The target is a sugar fermentation stimulation protein homolog from Cyanothece sp.

Target sequence: MAEWIYQYPPLLAGTLLQRYKRFFADIELESGEVITAHCPNTGPMTGISTPGSRVQVSRSNNPNRKLAYTWEMIQVEDTEPTWVGVNTGLPNQVTKLVLAAHLIPELGDYDQIRFEVPYGSEKSRVDFLLTGSDRPPTYVEVKSTTWTKGQLALFPDTVTTRGQKHIRELMALLPAHQAVMLYFINRGDCHQFAPGESADPVYAQLLRTAVAAGLQVLPCRFEITPEGICYLGLADLVL

Starting nanobody, numbered sequentially like the target: QVQLVESGGGLVQPGRSLRLSCAASGYDFDDFSFAWYRQAPGKQRELVASIFPDGDTDYADSVKGRFTISRDNGKNTVYLQMNSLKPEDTAVYYCNVLDLDYWGQGTQVTVSS

Co-folded model of the target and the binder:
């Protein structure tokens, strides 16, 4: 029996007909009904939006939503058939559960987790702050990725001036505090992680500089299934 | 948490212009995609325009050439410039964060003689 850190609500299986306007997905459910689902990933979705692919959708009970369905995952065959999470709102929620369950021993012991904590210059908030009695505060920023070349997960897939700012702000906390960049690899078929040099060479150089200054990088692997999400441990970091 | 506050609605004569603003309180504004929707009385809410972090935009056919969506990442603000307004543009206009499906409370635009 798989041990899920996150369990999906009951999902509906279907086939992707098309993604359009970057946030709509037309999906034929197994019932034959064609629905339009909200696509939370508004990025390029390179390699993970091929029409005809198997998908899973969730149904929202929120009456204020315009679209009742959310596109949750797609099956790809880059190296082997693999479910890839496409709900970009989920990685922080899953990471919260992972931290609460202490599944990442590289983070050491902590007894408090705070969320969305202001830090650095104004307007910046870190995703998580870990604290404990005999340790410096640990600032954790989460980035998710679905972009791969083979089994190598890559982030970012486009220039991200916001991501560059986050690295600089995390680096400024060192060495007085601990700083972590956690990469949520939203697919189980990647065993390595690297910065996406071809998409954002400035980001890649900043990440290397920050690691040399003491930034911890945790490229976390996750198995995505229609039943739930499992933490698989760390991918190898390739700088 | 993202919060959205629309402003700039009002009563205007046909052929005139308005600019709507959507101020987003938040820290990931540069990474988010935004849209303007509108809802006329007795009608379903319809997509008007969308803008993405890479600067790409899209428009409903009924507003192409008259409306322009834009963003100012320095001010965490999304704009809708509405030119050559027609009575059929009368609606409540809503700002939406596409990535999170968060909505503002809306601002009324009335185009009338």
């Amino acid at each position: 029996m798989a041990e899920w850190i996150y369990q999906y609500p009951p999902l509906l299986a279907g086939t992707l007909l098309q993604r359009y306007k970057r946030f709509f997905a037309d999906i034929e459910l197994e019932s034959g009904e064609v629905i339009t689902a909200h696509c939370p990933n508004t990025g390029p979705m390179t390699g993970i939006s091929t029409p005809g692919s198997r998908v899973q959708v969730s149904r929202s009970n929120n009456p204020n939503r315009k679209l009742a369905y959310t596109w949750e995952m797609i099956q790809v065959e880059d190296t082997e058939p693999t479910w890839v999470g496409v709900n970009t709102g989920l990685p922080n929620q899953v990471t919260k559960l992972v931290l609460a369950a202490h599944l990442i021993p590289e983070l050491g012991d902590y007894d408090q987790i705070r969320f969305e904590v202001p830090y650095g210059s104004e307007k910046s908030r870190v995703d998580f702050l870990l604290t404990g009695s005999d340790r410096p505060p640990t600032y954790v920023e989460v980035k998710s990725t679905t972009w791969t070349k083979g089994q190598l997960a890559l982030f970012p897939d486009t220039v991200t001036t916001r991501g560059q700012k986050h690295i600089r702000e995390l680096m400024a906390l060192l060495p007085a505090h601990q700083a972590v960049m956690l990469y949520f690899i939203n697919r189980g078929d990647c065993h390595q992680f690297a910065p996406g040099e071809s998409a954002d060479p400035v980001y890649a150089q900043l990440l290397r500089t920050a690691v040399a200054a003491g930034l911890q990088v945790l490229p976390c692997r996750f198995e995505i299934t229609p039943e739930g999400i499992c933490y698989l441990g760390l991918a190898d970091l390739v700088l | 948490q993202v919060q959205l506050v629309e402003s700039g609605g009002g009563l205007v004569q046909p052929g005139r212009s308005l600019r709507l603003s959507c101020a987003a309180s938040g820290y990931d504004f540069d990474d988010f995609s935004f849209a303007w929707y509108r809802q006329a009385p007795g009608k379903q809410r319809e997509l008007v325009a969308s803008i993405f972090p890479d600067g790409d935009t899209d428009y409903a056919d009924s507003v192409k050439g008259r409306f322009t969506i834009s963003r100012d990442n320095g001010k965490n603000t999304v704009y809708l410039q509405m030119n050559s307004l027609k009575p059929e543009d009368t609606a409540v206009y809503y700002c939406n964060v596409l990535d999170l499906d968060y909505w503002g409370q809306g601002t009324q635009v009335t185009v009338s003689s």

All structures and binding effects described here come from computation, not from measurement.

## Candidate 1: CDR1 and CDR3

Tyr27Arg/Leu98Ile/Asp99Gln/Asp101Gly is computed to be unfavorable relative to the starting design, the first incumbent. In that design, binder Tyr27 lies against target Glu116 and Arg125, and Leu98 against target Phe23. Binder Asp99 hydrogen-bonds to target Thr42, and Asp101 forms a salt bridge with target Arg65. The candidate cannot be placed reliably. Removing acids and adding arginine may suit this basic surface poorly, but no single change can be blamed.

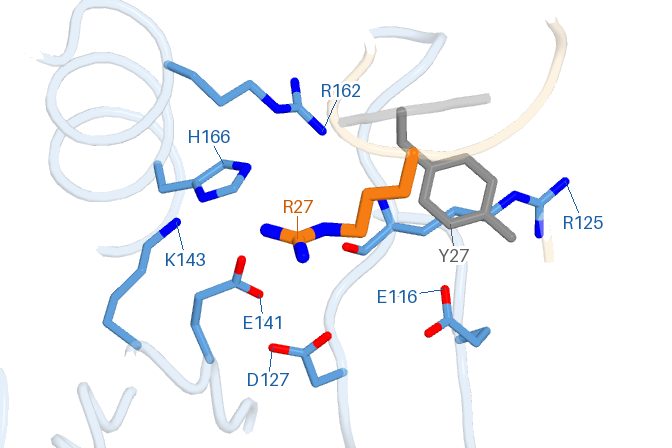
Tyr27Arg overlaid on the incumbent's pose near target Glu116, Arg125 and Arg162, with the old side chain gray, the new one orange and target residues blue. Only one of the repeated predictions is pictured each time, with dashes for its possible hydrogen bonds; the text follows the consensus of the predictions, so the two can differ.

## Candidate 2: position 56

Asp56Ser is expected to reduce affinity. In the incumbent, this CDR2 aspartate forms a salt bridge with target Arg22. Serine is shorter and uncharged, so the lost ion pair is a likely cause, although the new binding geometry is uncertain.

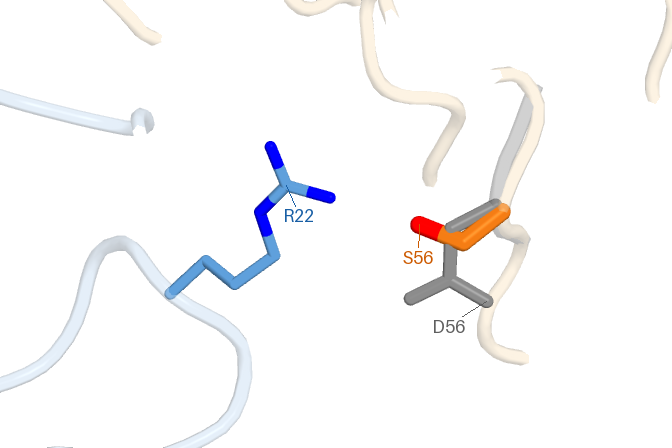
Asp56Ser overlaid on the incumbent's pose beside target Arg22.

## Candidate 3: position 100

Leu100Arg brings a predicted gain and becomes the incumbent. The CDR3 leucine has no persistent contact with the target, whereas arginine just reaches target Thr88 and Gly89. A long, polar side chain may suit this loop, though such light contact explains the result only in part.

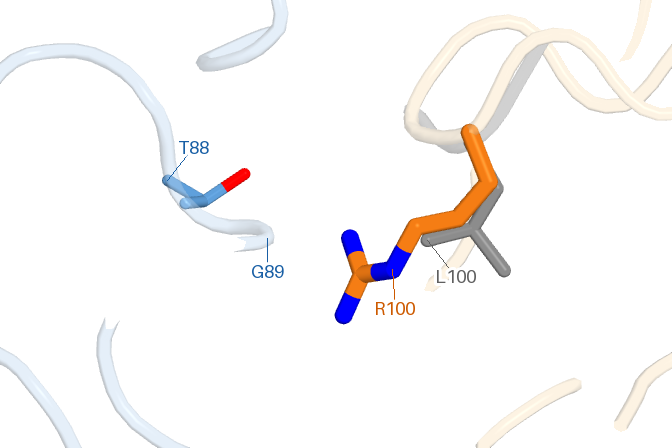
Leu100Arg with target Thr88 and Gly89.

## Candidate 4: position 100

For Arg100Gly, the predicted effect is strongly negative. Glycine removes the side chain that grazes target Thr88 and Gly89, and the model no longer settles on a binding mode. The cost seems large for so slight a contact, so added flexibility in CDR3 may contribute.

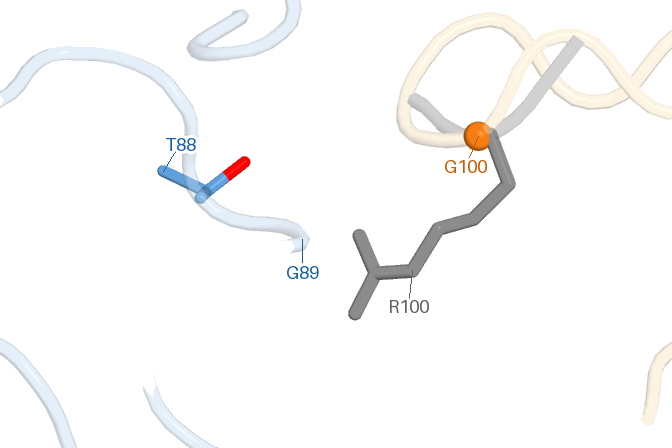
Arg100Gly with target Thr88 and Gly89.

## Candidate 5: position 52

Phe52Gln produces a large predicted loss. The incumbent's CDR2 phenylalanine rests against target Arg22, Phe23 and Thr42, while the candidate has no dependable placement. A flexible amide is probably a poor substitute for a broad nonpolar ring that can cover these residues together.

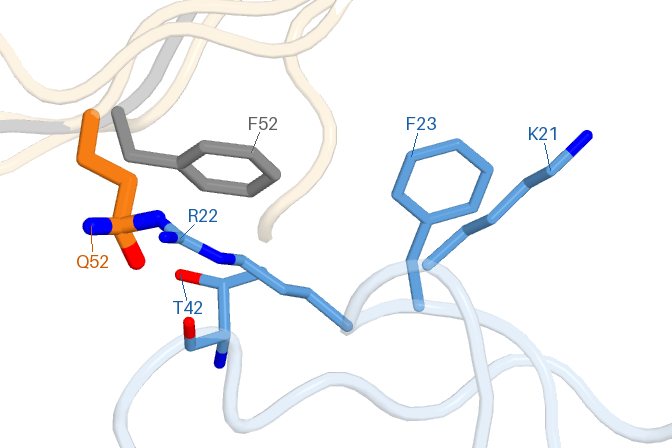
Phe52Gln with target Lys21, Arg22, Phe23 and Thr42.

## Candidate 6: position 56

Asp56Asn is computed to be highly unfavorable. Asparagine keeps the shape of aspartate without its charge, and it holds no lasting contact in place of the salt bridge to target Arg22. Binder Asp54 also loses its bridge to that arginine, and binder Ser33 and Phe52 no longer press against target Thr42. New contacts arise around target Lys66 and Leu67, but one puts binder Arg45 near the like-charged lysine. The charge at position 56 appears to help hold its neighbors in place.

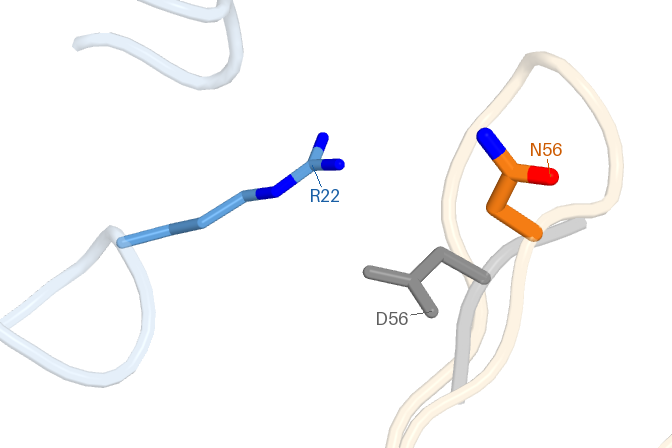
Asp56Asn beside target Arg22.

## Candidate 7: CDR1 and CDR3

Tyr27Phe/Ser33Val/Asp99Glu/Arg100Ile is expected to reduce affinity sharply. The changes remove the hydroxyl of binder Tyr27, beside target Glu116 and Arg125, and that of Ser33, which bonds to target Thr42. They also lengthen the acid facing Thr42 and replace the arginine near target Thr88. With the complex poorly defined, their separate effects cannot be read.

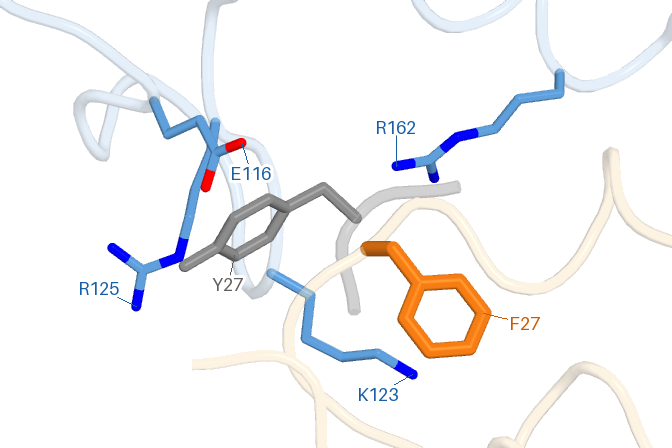
Tyr27Phe overlaid on the incumbent's pose near target Glu116, Lys123, Arg125 and Arg162.

## Candidate 8: position 50

The predicted effect of Ser50Lys is large and negative. This small CDR2 residue only brushes target Phe23, and the lysine variant has no reliable bound orientation. Lysine could crowd the site or be repelled by target Lys21 and Arg22 nearby.

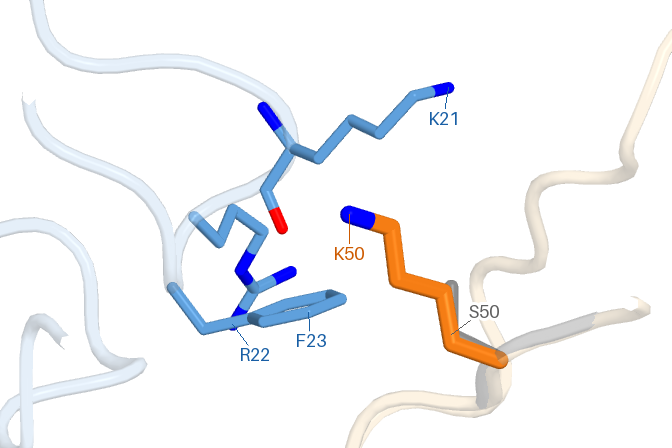
Ser50Lys overlaid on the incumbent's pose near target Lys21, Arg22 and Phe23.

## Candidate 9: position 33

With Ser33Pro comes a substantial predicted loss. The CDR1 serine touches target Thr42 and hydrogen-bonds to it. Proline cannot donate a hydrogen bond and also constrains the backbone. Either could matter, but the candidate's placement is too uncertain to tell.

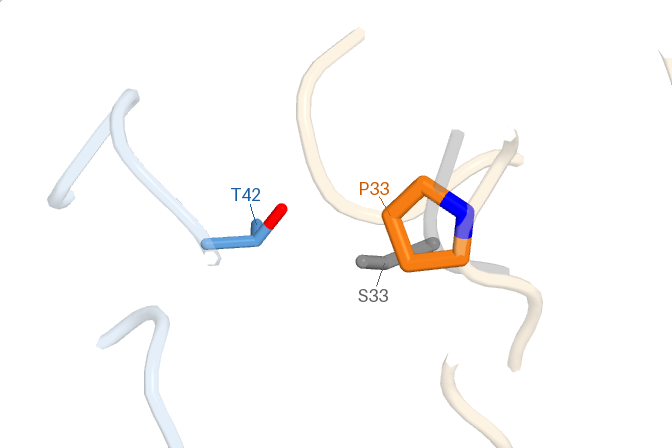
Ser33Pro beside target Thr42.

## Candidate 10: position 52

Phe52Glu is computed to be very unfavorable. Glutamate forms a salt bridge with target Arg22 but gives up the ring's contacts with Phe23 and Thr42, and the nanobody shifts. Binder Ser33 leaves Thr42 and binder Leu47 leaves Phe23. Binder Asp101 gains a bond to the backbone of target Leu67, but binder Asp28 and Arg45 approach like charges on target Glu116 and Lys66. An added ion pair apparently cannot repay the lost nonpolar packing.

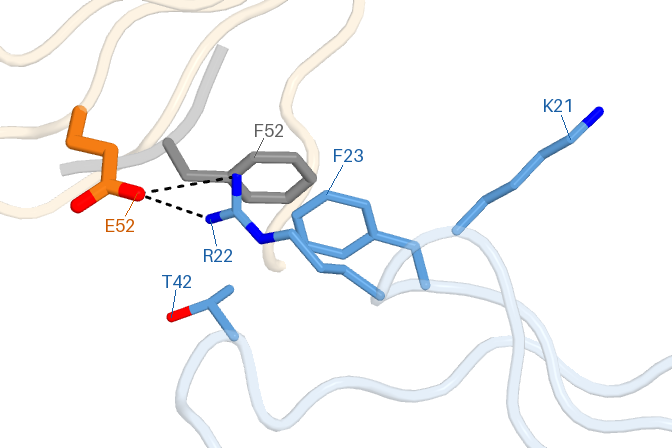
Phe52Glu with target Lys21, Arg22, Phe23 and Thr42.

## Candidate 11: position 98

Leu98Ile is expected to enhance affinity and is carried forward with Arg100. Both isomers lie against target Phe23 and make a backbone hydrogen bond to target His38. Elsewhere, framework Leu47 gains contact with target Phe24, while binder Asp30 eases away from target Arg162. The contacts at position 98 do not explain the result, though branching nearer the backbone may improve the fit of CDR3.

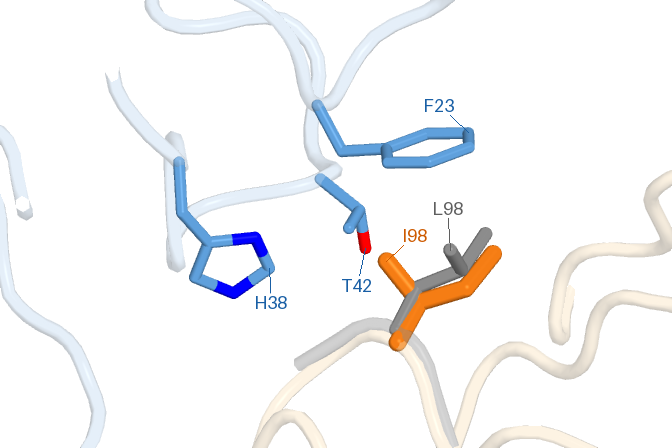
Leu98Ile with target Phe23, His38 and Thr42.

## Candidate 12: position 56

Asp56Phe gives a predicted loss. The ring lies against target Arg22, replacing the salt bridge with surface contact. Aromatic rings can pair well with arginine, but the results for serine, asparagine and phenylalanine together suggest that negative charge is what counts here.

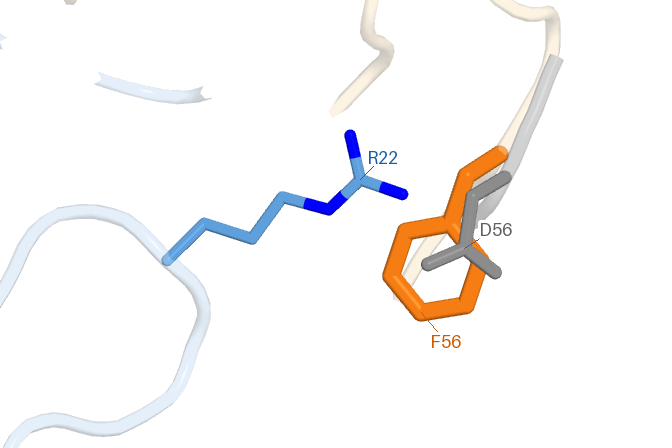
Asp56Phe beside target Arg22.

## Candidate 13: all three CDRs

Asp30Glu/Pro53Ser/Asp99Glu/Asp101Glu is computed to be favorable, and all four changes join the incumbent. In CDR1, Glu30 rests against target Arg162, which aspartate only skimmed, and forms a salt bridge with target Lys165. In CDR2, Ser53 hydrogen-bonds to Arg162, where proline had no lasting partner.

In CDR3, Glu99 keeps the hydrogen bond to target Thr42 and fits more closely against it. Glu101 keeps the salt bridge to target Arg65, lies along that residue and His38, and bonds to the backbone of target Lys66. Binder Arg100 gains a bond to the backbone of target Thr88, while Ser33 loses its bond to Thr42. Longer acids plausibly add reach without sacrificing charge, but the credit belongs to the set.

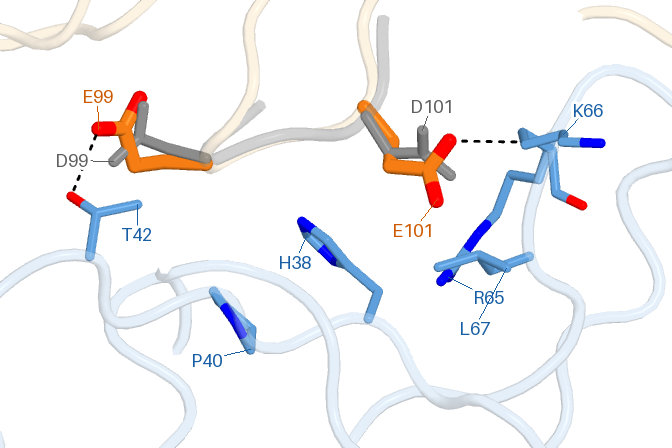
Asp101Glu and Asp99Glu with target His38, Thr42, Arg65 and Lys66.

## Candidate 14: position 54

Asp54Tyr is expected to reduce affinity greatly. This CDR2 residue trades its salt bridge with target Arg22 for contact with target Thr160. Binder Leu47 gains contact with target Lys21, but binder Arg45 and Arg100 lose hydrogen bonds to target Lys66 and Thr88. Arg22 seems best served by acids at both 54 and 56.

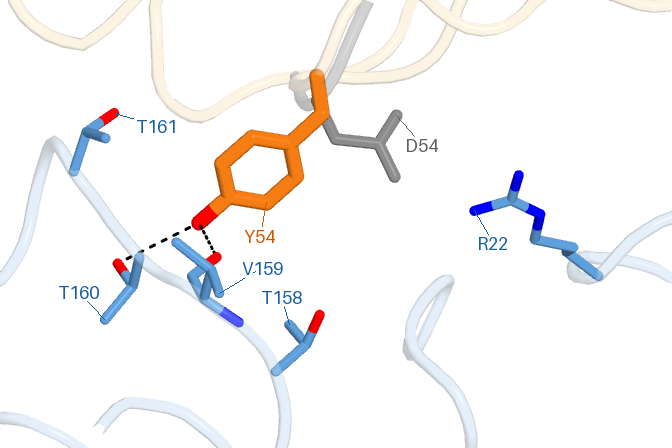
Asp54Tyr with target Arg22 and residues Thr158 to Thr161.

## Candidate 15: position 33

For Ser33Asp, the predicted effect is negative. Aspartate hydrogen-bonds to target Thr42, which the incumbent's serine now only grazes. However, binder Glu99 loses both its bond and its close fit to that threonine, and binder Arg45 loses its backbone bond to target Lys66. The two acids may compete for one partner, so that the new bond displaces a better interaction.

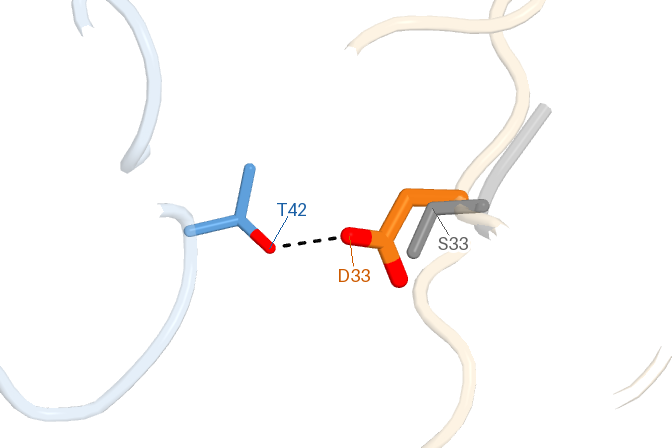
Ser33Asp beside target Thr42.

## Candidate 16: position 52

Phe52Val is computed to be unfavorable. Valine still touches target Arg22 and Thr42 but misses Phe23. Binder Ser50 and Asp58 gain contact with target Phe23 and Lys21, respectively, while binder Glu30 loses its salt bridge and Arg100 and Glu101 lose bonds to the target backbone. The penalty is milder than those of glutamine and glutamate in an earlier incumbent, suggesting that nonpolar character helps and the full ring helps more.

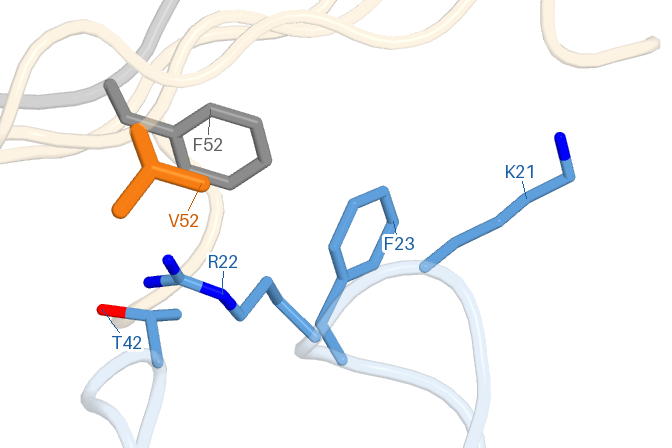
Phe52Val with target Lys21, Arg22, Phe23 and Thr42.

## Candidate 17: CDR3

Ile98Leu/Glu99Asp/Arg100Ile/Glu101Asp leads to a large predicted loss. Leu98 keeps the contacts of isoleucine. The shorter acids retain their bonds to target Thr42 and Arg65 but fit less closely against them, and Asp101 lacks the bond to the backbone of target Lys66. Ile100 only brushes target His38, whereas arginine hydrogen-bonded to Thr88 and lay against Gly89.

Binder Ser33 regains its hold on Thr42, but framework Arg45 and Leu47 lose interactions with target Lys66 and Phe24. The result agrees with the separate predicted gains from Ile98 and Arg100, although it isolates none of the changes.

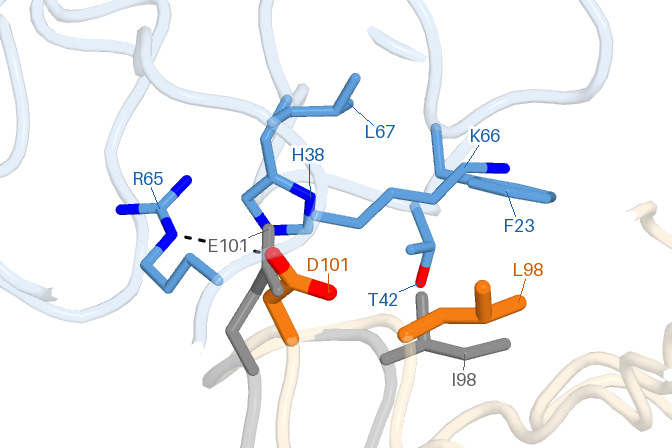
Glu101Asp and Ile98Leu with target Phe23, His38, Arg65 and Lys66.

## The resulting design

Candidate 13 is the best overall. It carries Asp30Glu/Pro53Ser/Leu98Ile/Asp99Glu/Leu100Arg/Asp101Glu, has a confidently modelled interface, and is predicted to bind far better than the starting nanobody.

Final sequence: QVQLVESGGGLVQPGRSLRLSCAASGYDFEDFSFAWYRQAPGKQRELVASIFSDGDTDYADSVKGRFTISRDNGKNTVYLQMNSLKPEDTAVYYCNVIEREYWGQGTQVTVSS

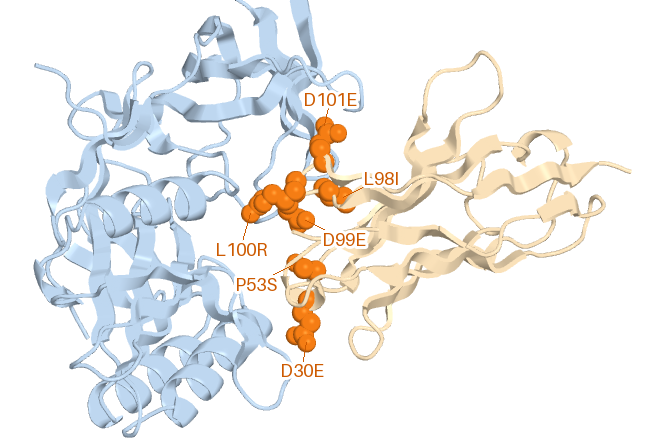
The whole final complex, with the target pale blue, the binder pale orange and side chains that differ from the start as orange spheres.

## What the target favors

The predictions favor a nonpolar center surrounded by acids that meet the target's basic residues. At the center, binder Phe52, Ile98 and framework Leu47 gather around target Phe23. Position 52 does best with its aromatic ring, and position 98 prefers isoleucine to leucine.

Around this center, binder Asp54 and Asp56 pair with target Arg22, and every replacement tried for either gives a predicted loss. Binder Asp58 pairs with target Lys21, and Asp31 with target Arg162, though neither is varied. Glutamates at binder positions 30, 99 and 101 reach target Lys165, Thr42 and Arg65, respectively, and are favored as a group with Ser53. Position 100 is an exception to the acidic pattern, favoring arginine directed toward target Thr88 and Gly89.

The predictions argue against neutralizing the acids at Arg22, making position 52 smaller or polar, and placing lysine at 50, proline or aspartate at 33, or glycine at 100. A new bond is not enough in itself: Glu52 and Asp33 each make one, yet both disturb neighboring contacts and are expected to reduce affinity.